Target, superoxide dismutase [Fe]: MSFELPALPYAKDALAPHISAETIEYHYGKHHQTYVTNLNNLIKGTAFEGKSLEEIIRSSEGGVFNNAAQVWNHTFYWNCLAPNAGGEPTGKVAEAIAASFGSFADFKAQFTDAAIKNFGSGWTWLVKNSDGKLAIVSTSNAGTPLTTDATPLLTVDVWEHAYYIDYRNARPGYLEHFWALVNWEFVAKNLAA

Starting nanobody (VHH), numbered sequentially along the chain: EVQLLESGGGLVQPGGSLRLSCAASGFSLKYYSMYWVRQAPGKGPEWVSTIEEVGDFAYYADSVKGRFTISRDNSKNTLYLQMNSLRAEDTAVYYCAKNDDGKGLSSSFYRGQGTLVTVSS

In silico complex, binder last:
């Protein structure tokens, strides 16, 4: 059985002006699609065929891991964004952020700084550790919290393909706009899980 | 076991060209994004270029865009940087780099020993 590119949760132009339709066209339609295609080719005829995406991520290495994790990371990322979203979290999310970071403002500054400083291509995450505390972690390349005991709550893609069309090498500008798109409802769902 | 070996540096006059090579071993270049980074004397590392494992997508620092071209040959497990229209400010040690697999919650990267490029009349 083959993996498929999931439907985008919104129209290709729905995240403008923060993320352009052109960026989505390439990021979703080329990059994400290619990870799906590569994964299917790599697992064909192997013991991974028929396993869930998460099982493959946790048990694979090399190219299989890189493509499987990127498929998962990108699907998660699209759900972390929404049109007409952003602002500040409320409810349980706001409480957990305050408990772990002192305030939303402190969390936002720390998350933004971590994403800017994540050298090379990768991802920066808000996670819930097994002890219930929230933390900011960065991963390189295809790295993902799925290989740990932590629960991913929010991510930002800091691969150049996520921002280069709109922002060139100005990752800080991309991060400023990211906050206008954060889907706090999705974060709340992840926290409750 | 991961090894990156840069070569092709040297002394060149302004306006000249060089082609850097990075021979990779211990991993398949095909499945990783690859980077060129440079470090001028007395300065910190500066990102120069990235090439993705997906297709021909490549990205450049503004300071080199239009003059440098990153490429790779997966069959030879080798990364390249074609540097044209070189300027004195391009003088640096050039490193190719690879991020870690990232299976844990950490960020690290591997680089070679570098190859020196000196642009001087």
């Amino acid at each position: 059985m083959s993996f498929e590119l999931p439907a985008l949760p919104y129209a290709k132009d729905a995240l403008a002006p923060h993320i352009s339709a052109e960026t989505i066209e390439y990021h979703y339609g080329k990059h994400h699609q290619t990870y799906v295609t590569n994964l299917n080719n790599l697992i064909k005829g192997t013991a991974f065929e028929g396993k869930s995406l998460e099982e493959i991520i946790r048990s694979s290495e090399g190219g299989v891991f890189n493509n499987a994790a990127q498929v998962w990371n990108h699907t998660f990322y699209w759900n972390c964004l929404a049109p007409n979203a952003g602002g500040e979290p409320t409810g349980k999310v706001a409480e957990a952020i305050a408990a772990s970071f002192g305030s939303f403002a402190d969390f936002k500054a720390q998350f933004t700084d971590a994403a800017i400083k994540n050298f090379g291509s990768g991802w920066t995450w808000l996670v819930k550790n097994s002890d219930g505390k929230l933390a900011i972690v960065s991963t390189s390349n295809a790295g993902t919290p799925l290989t740990t005991d932590a629960t991913p709550l929010l991510t930002v893609d800091v691969w150049e393909h996520a921002y280069y069309i709109d922002y060139r090498n100005a990752r800080p500008g991309y991060l400023e706009h990211f906050w206008a798109l954060v889907n706090w409802e999705f974060v709340a769902k992840n926290l409750a899980a | 076991e991961v090894q990156l070996l840069e070569s092709g540096g040297g002394l060149v006059q302004p306006g000249g060209s060089l082609r850097l090579s990075c021979a990779a071993s211990g991993f398949s270049l095909k499945y990783y994004s690859m980077y060129w980074v440079r470090q001028a004397p007395g300065k910190g590392p500066e990102w120069v270029s990235t090439i993705e494992e997906v297709g021909d997508f490549a990205y450049y620092a503004d300071s080199v865009k239009g003059r440098f071209t990153i490429s790779r040959d997966n069959s030879k497990n080798t990364l390249y940087l074609q540097m044209n229209s070189l300027r004195a400010e391009d003088t640096a040690v050039y490193y190719c780099a690879k991020n870690d697999d990232g299976k844990g919650l950490s960020s690290s990267f591997y680089r070679g020993q570098g190859t020196l490029v000196t642009v001087s009349s």

All structures and binding outcomes here are computed predictions, not experimental measurements.

## Step 1: E52D/K103F/G104K

In the starting binder, CDR2's E52 hydrogen-bonded to target H31 and H161. In CDR3, K103 contacted target S60, F65 and T147, while G104 grazed T139 and T147. Computed binding fell sharply, and the starting design remained the reference. No reliable binding mode emerged, so contacts could not explain the loss.

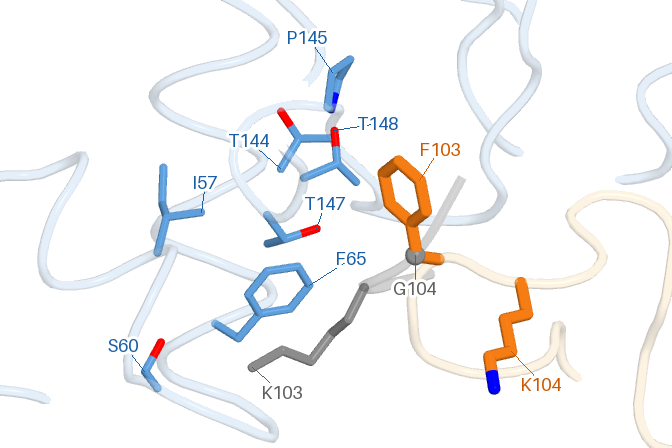
K103F/G104K overlaid on the earlier pose near target S60, F65 and T147, with old side chains gray, new ones orange and target residues blue. Here and below, any dashes link polar atoms that lie close in one sampled model; the text goes by what most predictions agree on, which may be fewer bonds.

## Step 2: F109Y

F109 in CDR3 rested against target F119. With tyrosine there, computed binding went up, and the variant became the reference. Y109 kept that packing, while binder Y59 gained a hydrogen bond to target H31 and binder S107 met target S138. The added hydroxyl had no evident partner, so the benefit may have been indirect.

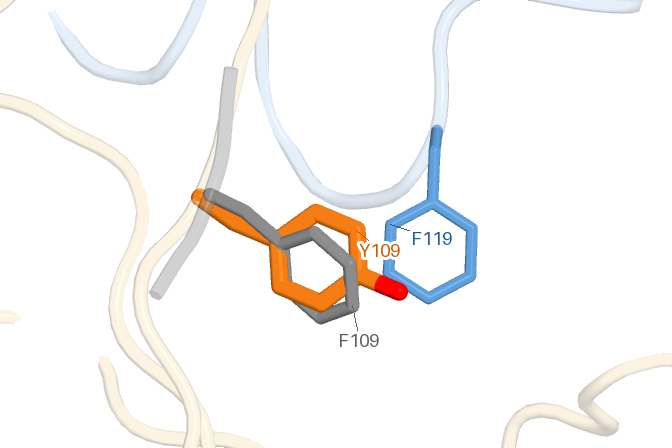
F109Y beside target F119.

## Step 3: E53D

In the reference, CDR2's E53 only brushed target Y35 and W159. Shortening it left computed binding essentially unchanged, and the mutation was not kept. D53 packed against both residues and hydrogen-bonded to target Y35, but binder Y59 lost its bond to target H31, possibly offsetting the gain.

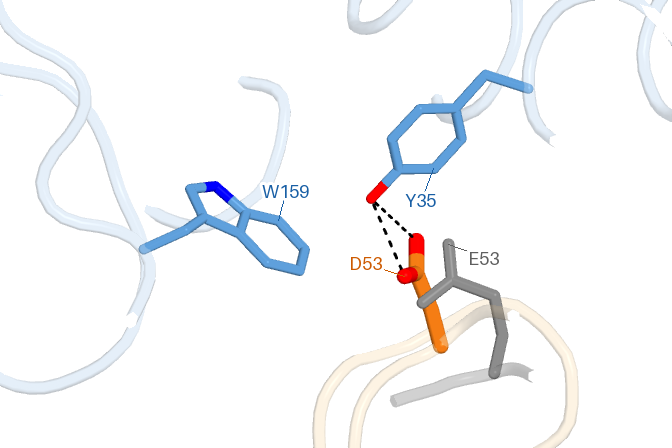
E53D with target Y35 and W159.

## Step 4: K30S/Y35F

In CDR1, K30 had no stable target contact, while binder Y35 lay against target G120 and S121 and hydrogen-bonded to the S121 backbone. The variant was expected to be a stronger binder, and both mutations were carried forward. S30 remained unengaged, and F35 packed against target F119 and G120. This patch may suit a nonpolar side chain, although neither mutation was tested alone.

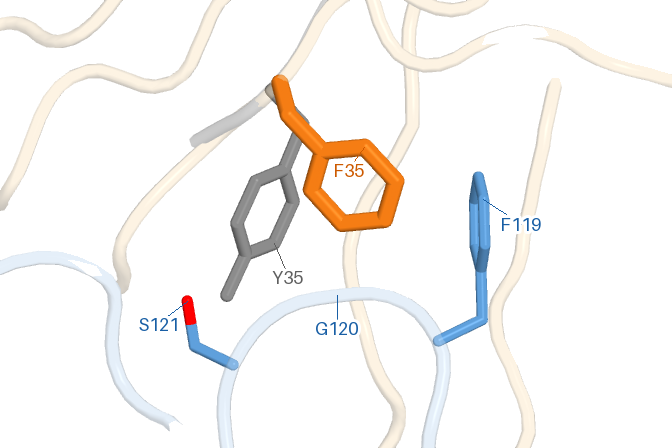
Binder Y35F near target F119, G120 and S121.

## Step 5: D100L/L105V

Within CDR3, D100 hydrogen-bonded to target S140 and, through its backbone, N141; L105 lay against target T139, P145 and T148. Computed binding went down, so the reference stood. L100 only skimmed S140 and N141, and V105 touched V137 and T139. Binder S107 also lost its target N118 and S138 contacts. Valine's shorter reach may have contributed.

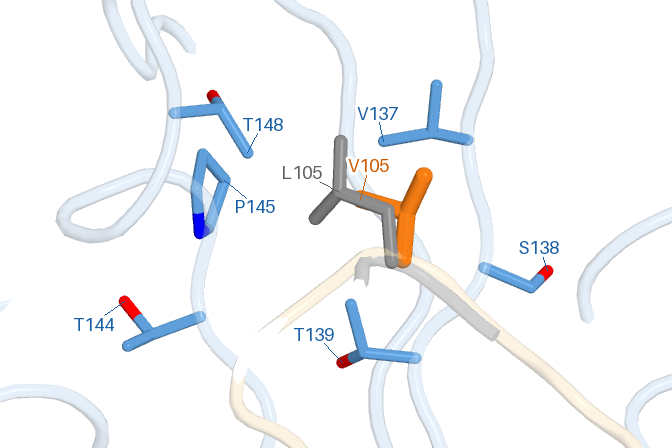
L105V among target V137, T139, P145 and T148.

## Step 6: L105N/S106L

Next to L105 and its contacts with target T139, P145 and T148, binder S106 shared a backbone hydrogen bond with target S140. This pair gave a weaker predicted binder and was dropped. Both new residues merely grazed target S138, and binder D100 lost its S140 bond. Replacing leucine with a polar amide plausibly loosened the loop's packing.

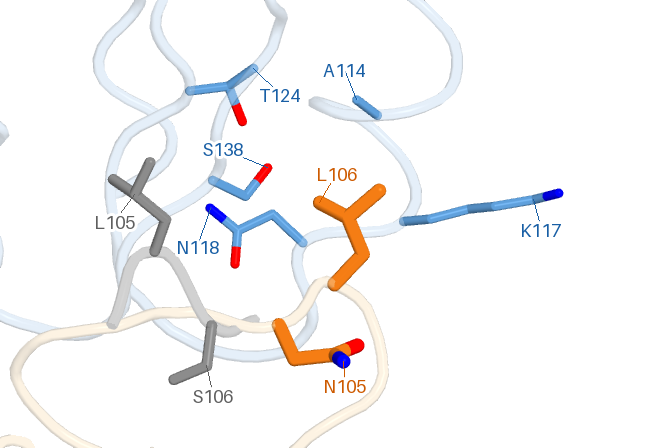
L105N/S106L near target N118 and S138, with the old binder overlaid on the new pose.

## Step 7: Y59L

Y59 in CDR2 nestled against target E160, H161 and Y164. Leucine lowered computed binding and was not retained. L59 reached E160 and Y164 but not H161, and hydrogen bonds from binder T50 to target E160 and binder E52 to target H31 disappeared. E52 also came near the like-charged E160. The aromatic ring probably helped organize this polar network.

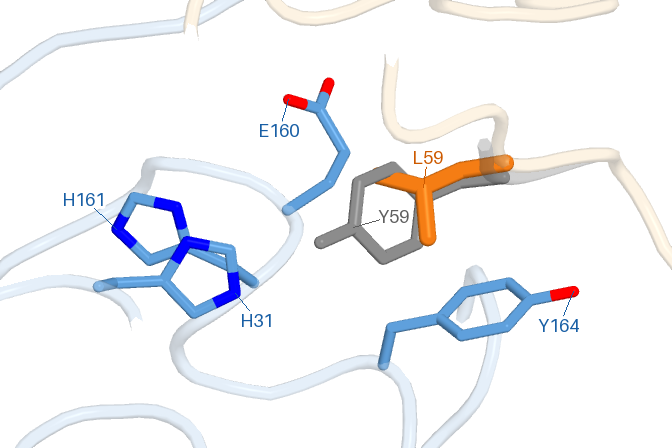
Y59L with target H31, E160, H161 and Y164.

## Step 8: F35I/F57L/S106D

These mutations spanned all three CDRs: F35 touched target F119 and G120, F57 touched target Y26 and H31, and S106 paired with the target S140 backbone. The variant was expected to be a much weaker binder and was discarded. It could not be placed reliably on the target, leaving the effects of two lost rings and an added charge unresolved.

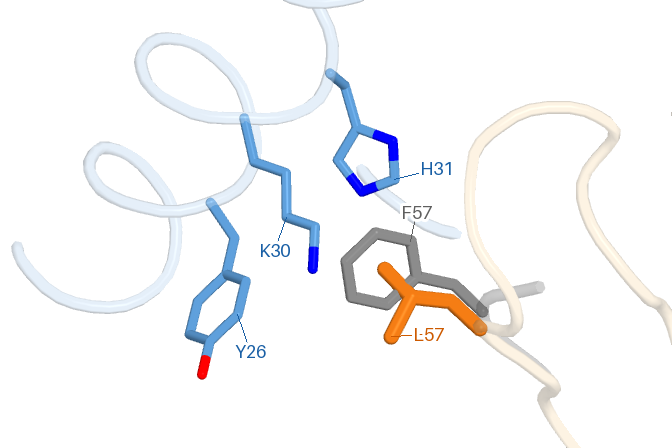
F57L near target Y26, K30 and H31.

## Step 9: S28T/E53D

S28 in CDR1 made no lasting contact, and E53 still only skimmed target Y35 and W159. Computed binding rose, making this the reference. T28 had no steady partner, D53 packed against both aromatics and hydrogen-bonded to target Y35, and binder Y32 met target N141. The shorter acid seemed to fit better, but E53D alone had been neutral on an earlier reference, so the credit was uncertain.

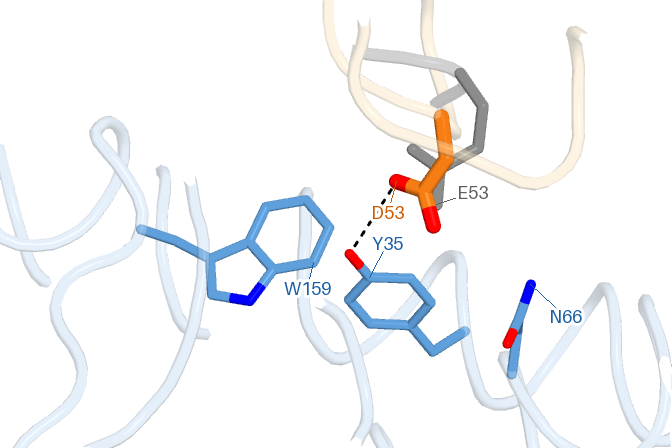
E53D among target Y35, N66 and W159.

## Step 10: F35P/A58T/S107P

Binder F35 now lay against target G120 and S121, and CDR2's A58 had no steady partner. CDR3's S107 hydrogen-bonded to target N118 and touched S138 and T139. Computed binding stayed about level, and the reference was unchanged. P35 and T58 made no stable contacts, while P107 lined target S138 through S140. Binder N99 traded bonds to the target F119 and S121 backbones for one to S140, so gains and losses may have balanced.

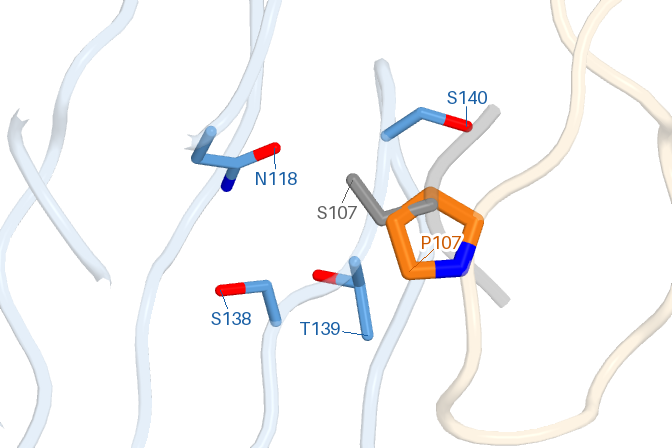
S107P beside target N118, S138, T139 and S140.

## Step 11: Y59R/S108F

Y59 sat against target E160, H161 and Y164, and the backbone of CDR3's S108 hydrogen-bonded to target S140. A steep drop in computed binding ruled the pair out. R59 formed a salt bridge with E160 but approached the positive target R171 and lost the H161 and Y164 packing. F108 had no stable contact. As with Y59L, binder E52 lost its bond to target H31, again suggesting a supporting role for tyrosine, though S108F may also have hurt.

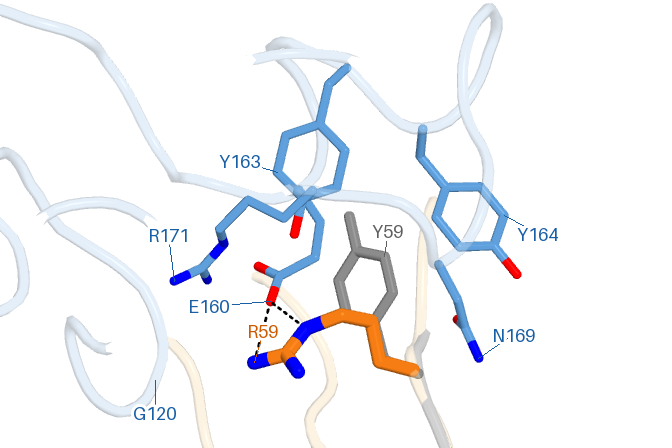
Y59R near target E160, Y164 and R171, with the old binder superimposed on the new pose.

## Step 12: Y31D/F35Y

CDR1's Y31 covered target G62 and G63 and made a backbone hydrogen bond to N66, while F35 touched target G120 and S121. The result was a weaker predicted binder, and neither mutation was kept. D31 retained only the backbone bond, and binder Y35 regained its bond to the target S121 backbone. Losing a flat ring over the glycines was a plausible cost, inseparable here from the restored hydroxyl.

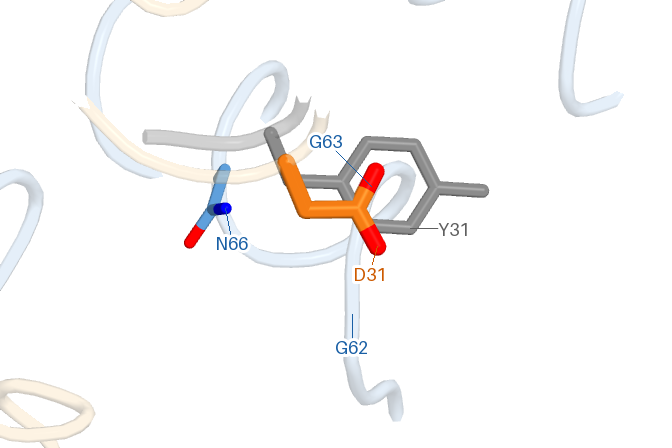
Y31D with target G62, G63 and N66.

## Step 13: E52I/D100E

E52 hydrogen-bonded to target H31 and H161 and packed against W159 and H161; D100 bonded to target S140. Computed binding went far down, and the reference held. I52 touched H31 and W159, and E100 barely reached S140 and N141. Isoleucine's side chain cannot accept hydrogen bonds from histidines, a likely part of the loss.

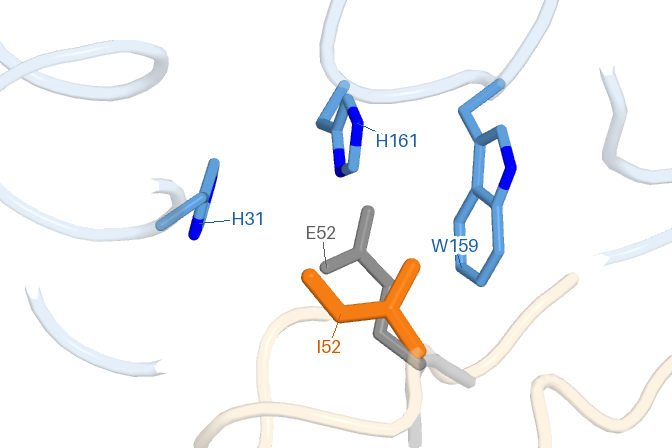
E52I among target H31, W159 and H161.

## Step 14: F35P/D100K/S107P

Binder F35 contacted target G120 and S121, D100 bonded to target S140, and S107 engaged target N118, S138 and T139. Together these mutations raised computed binding, and all three entered the reference. P35 packed against target F119 and P107 against S138, while K100 had no steady partner. Elsewhere, binder S33 and N99 gained hydrogen bonds to target N141 and S140, respectively, and binder K103 met target E61.

The same prolines had been neutral alongside A58T, pointing to D100K or the retention of A58. A more positive CDR3 might suit the neighborhood of E61, but no direct K100 contact supported that explanation.

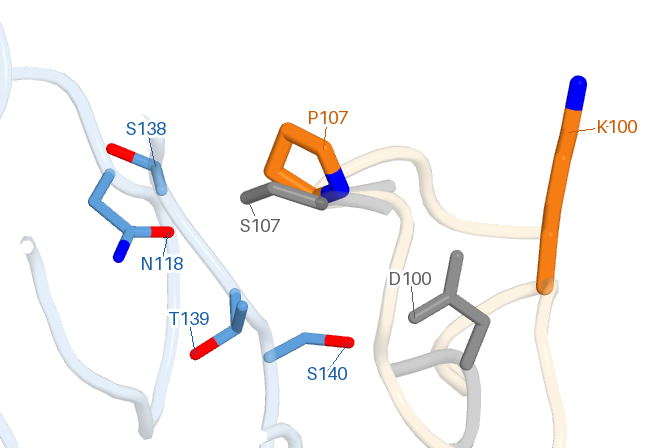
S107P/D100K near target N118, S138, T139 and S140.

## Step 15: S33N

S33 in CDR1 hydrogen-bonded to target S121, made a backbone bond to N141 and touched W159. This single mutation sent computed binding sharply down and was rejected. N33 kept the S121 and W159 contacts but lost the N141 bond, and packing by binder Y31, P35 and W47 diminished. The site probably had little room for a larger side chain.

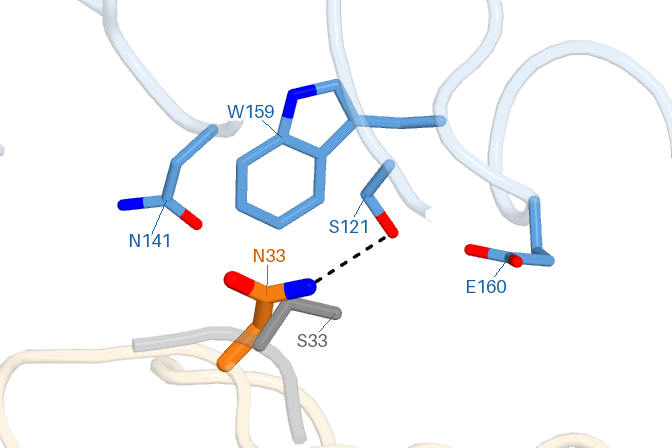
S33N beside target S121, N141 and W159.

## Step 16: D53E/Y109G

D53 bonded to target Y35 and touched W159, while Y109 lay against target F119 and by now hydrogen-bonded to its backbone. Expected to bind far more weakly, the variant was set aside. E53 preserved both partners, but G109 had none, and binder P35 also lost F119. Since the two acids had performed alike in step 3, removing the ring was the likelier cause.

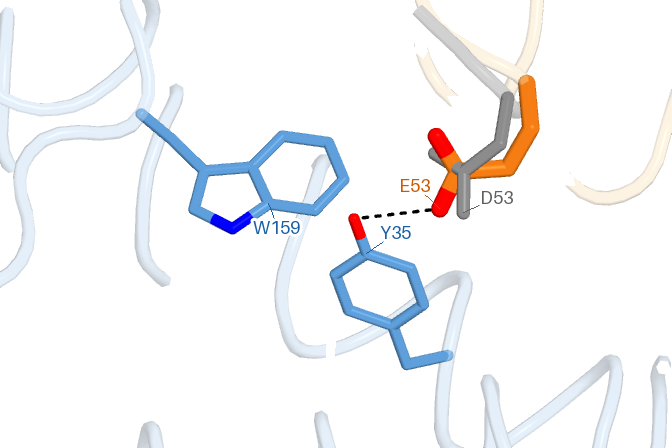
D53E with target Y35 and W159.

## Step 17: S33H/D53W

Both S33 and D53 touched target W159, with S33 bonding to target S121 and N141 and D53 to target Y35. Computed binding dropped heavily, leaving the reference in place. H33 bonded to N141 but no longer to S121, and W53 spread across target Y35, N66, Q70 and W159 without the Y35 bond. Binder Y31, P35 and T50 lost interactions, suggesting that the added bulk displaced neighboring parts of the interface.

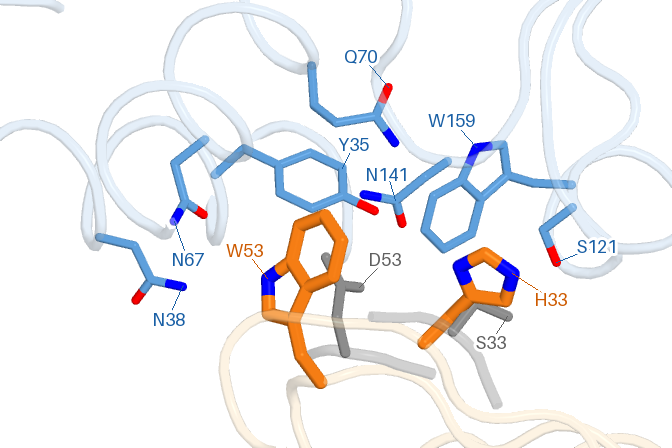
D53W/S33H among target Y35, Q70, S121, N141 and W159.

## Step 18: Y31D/F57T/S106N

Y31 covered target G62 and G63, F57 rested against target Y26 and H31, and the S106 backbone bonded to target S140. The predicted binder was much weaker and was not adopted. D31 and N106 hydrogen-bonded to the target G63 and S138 backbones, respectively, while T57 scarcely reached H31. The new polar contacts apparently could not replace the aromatic packing.

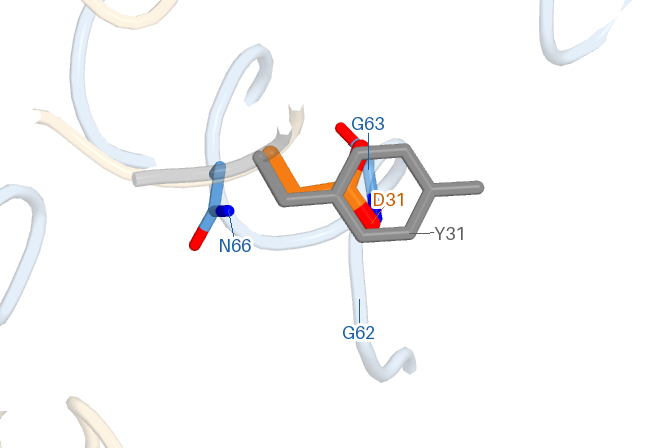
Y31D beside target G62, G63 and N66.

## The resulting design

The best design came from step 14. It carried S28T/K30S/Y35P/E53D/D100K/S107P/F109Y and was expected to be a far stronger binder than the start, with a confidently predicted interface.

Final sequence: EVQLLESGGGLVQPGGSLRLSCAASGFTLSYYSMPWVRQAPGKGPEWVSTIEDVGDFAYYADSVKGRFTISRDNSKNTLYLQMNSLRAEDTAVYYCAKNKDGKGLSPSYYRGQGTLVTVSS

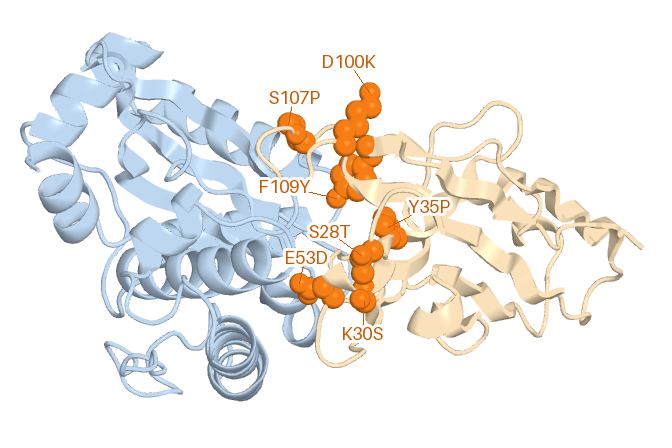
The final complex, with the target pale blue, the binder pale orange and side chains differing from the start as orange spheres.

## What the predictions favored

In CDR2, the predictions favored glutamate at 52 to reach target H31 and H161, an acid at 53 facing target Y35, an aromatic at 57 against target Y26 and H31, and tyrosine at 59 against target E160, H161 and Y164. In CDR1, they favored a ring at 31 over target G62 and G63, a small serine at 33, and proline or phenylalanine at 35 near target F119. CDR3 did best with leucine at 105 by target T148 and tyrosine at 109 on target F119, with K100 and P107 supported only in combination.

Single mutations gave the firmest evidence, for binder S33, Y59 and Y109. Overall, the predictions argued against enlarging position 33, stripping the rings from 31, 57, 59 or 109, and replacing E52 or L105, even where a variant offered a new hydrogen bond or salt bridge.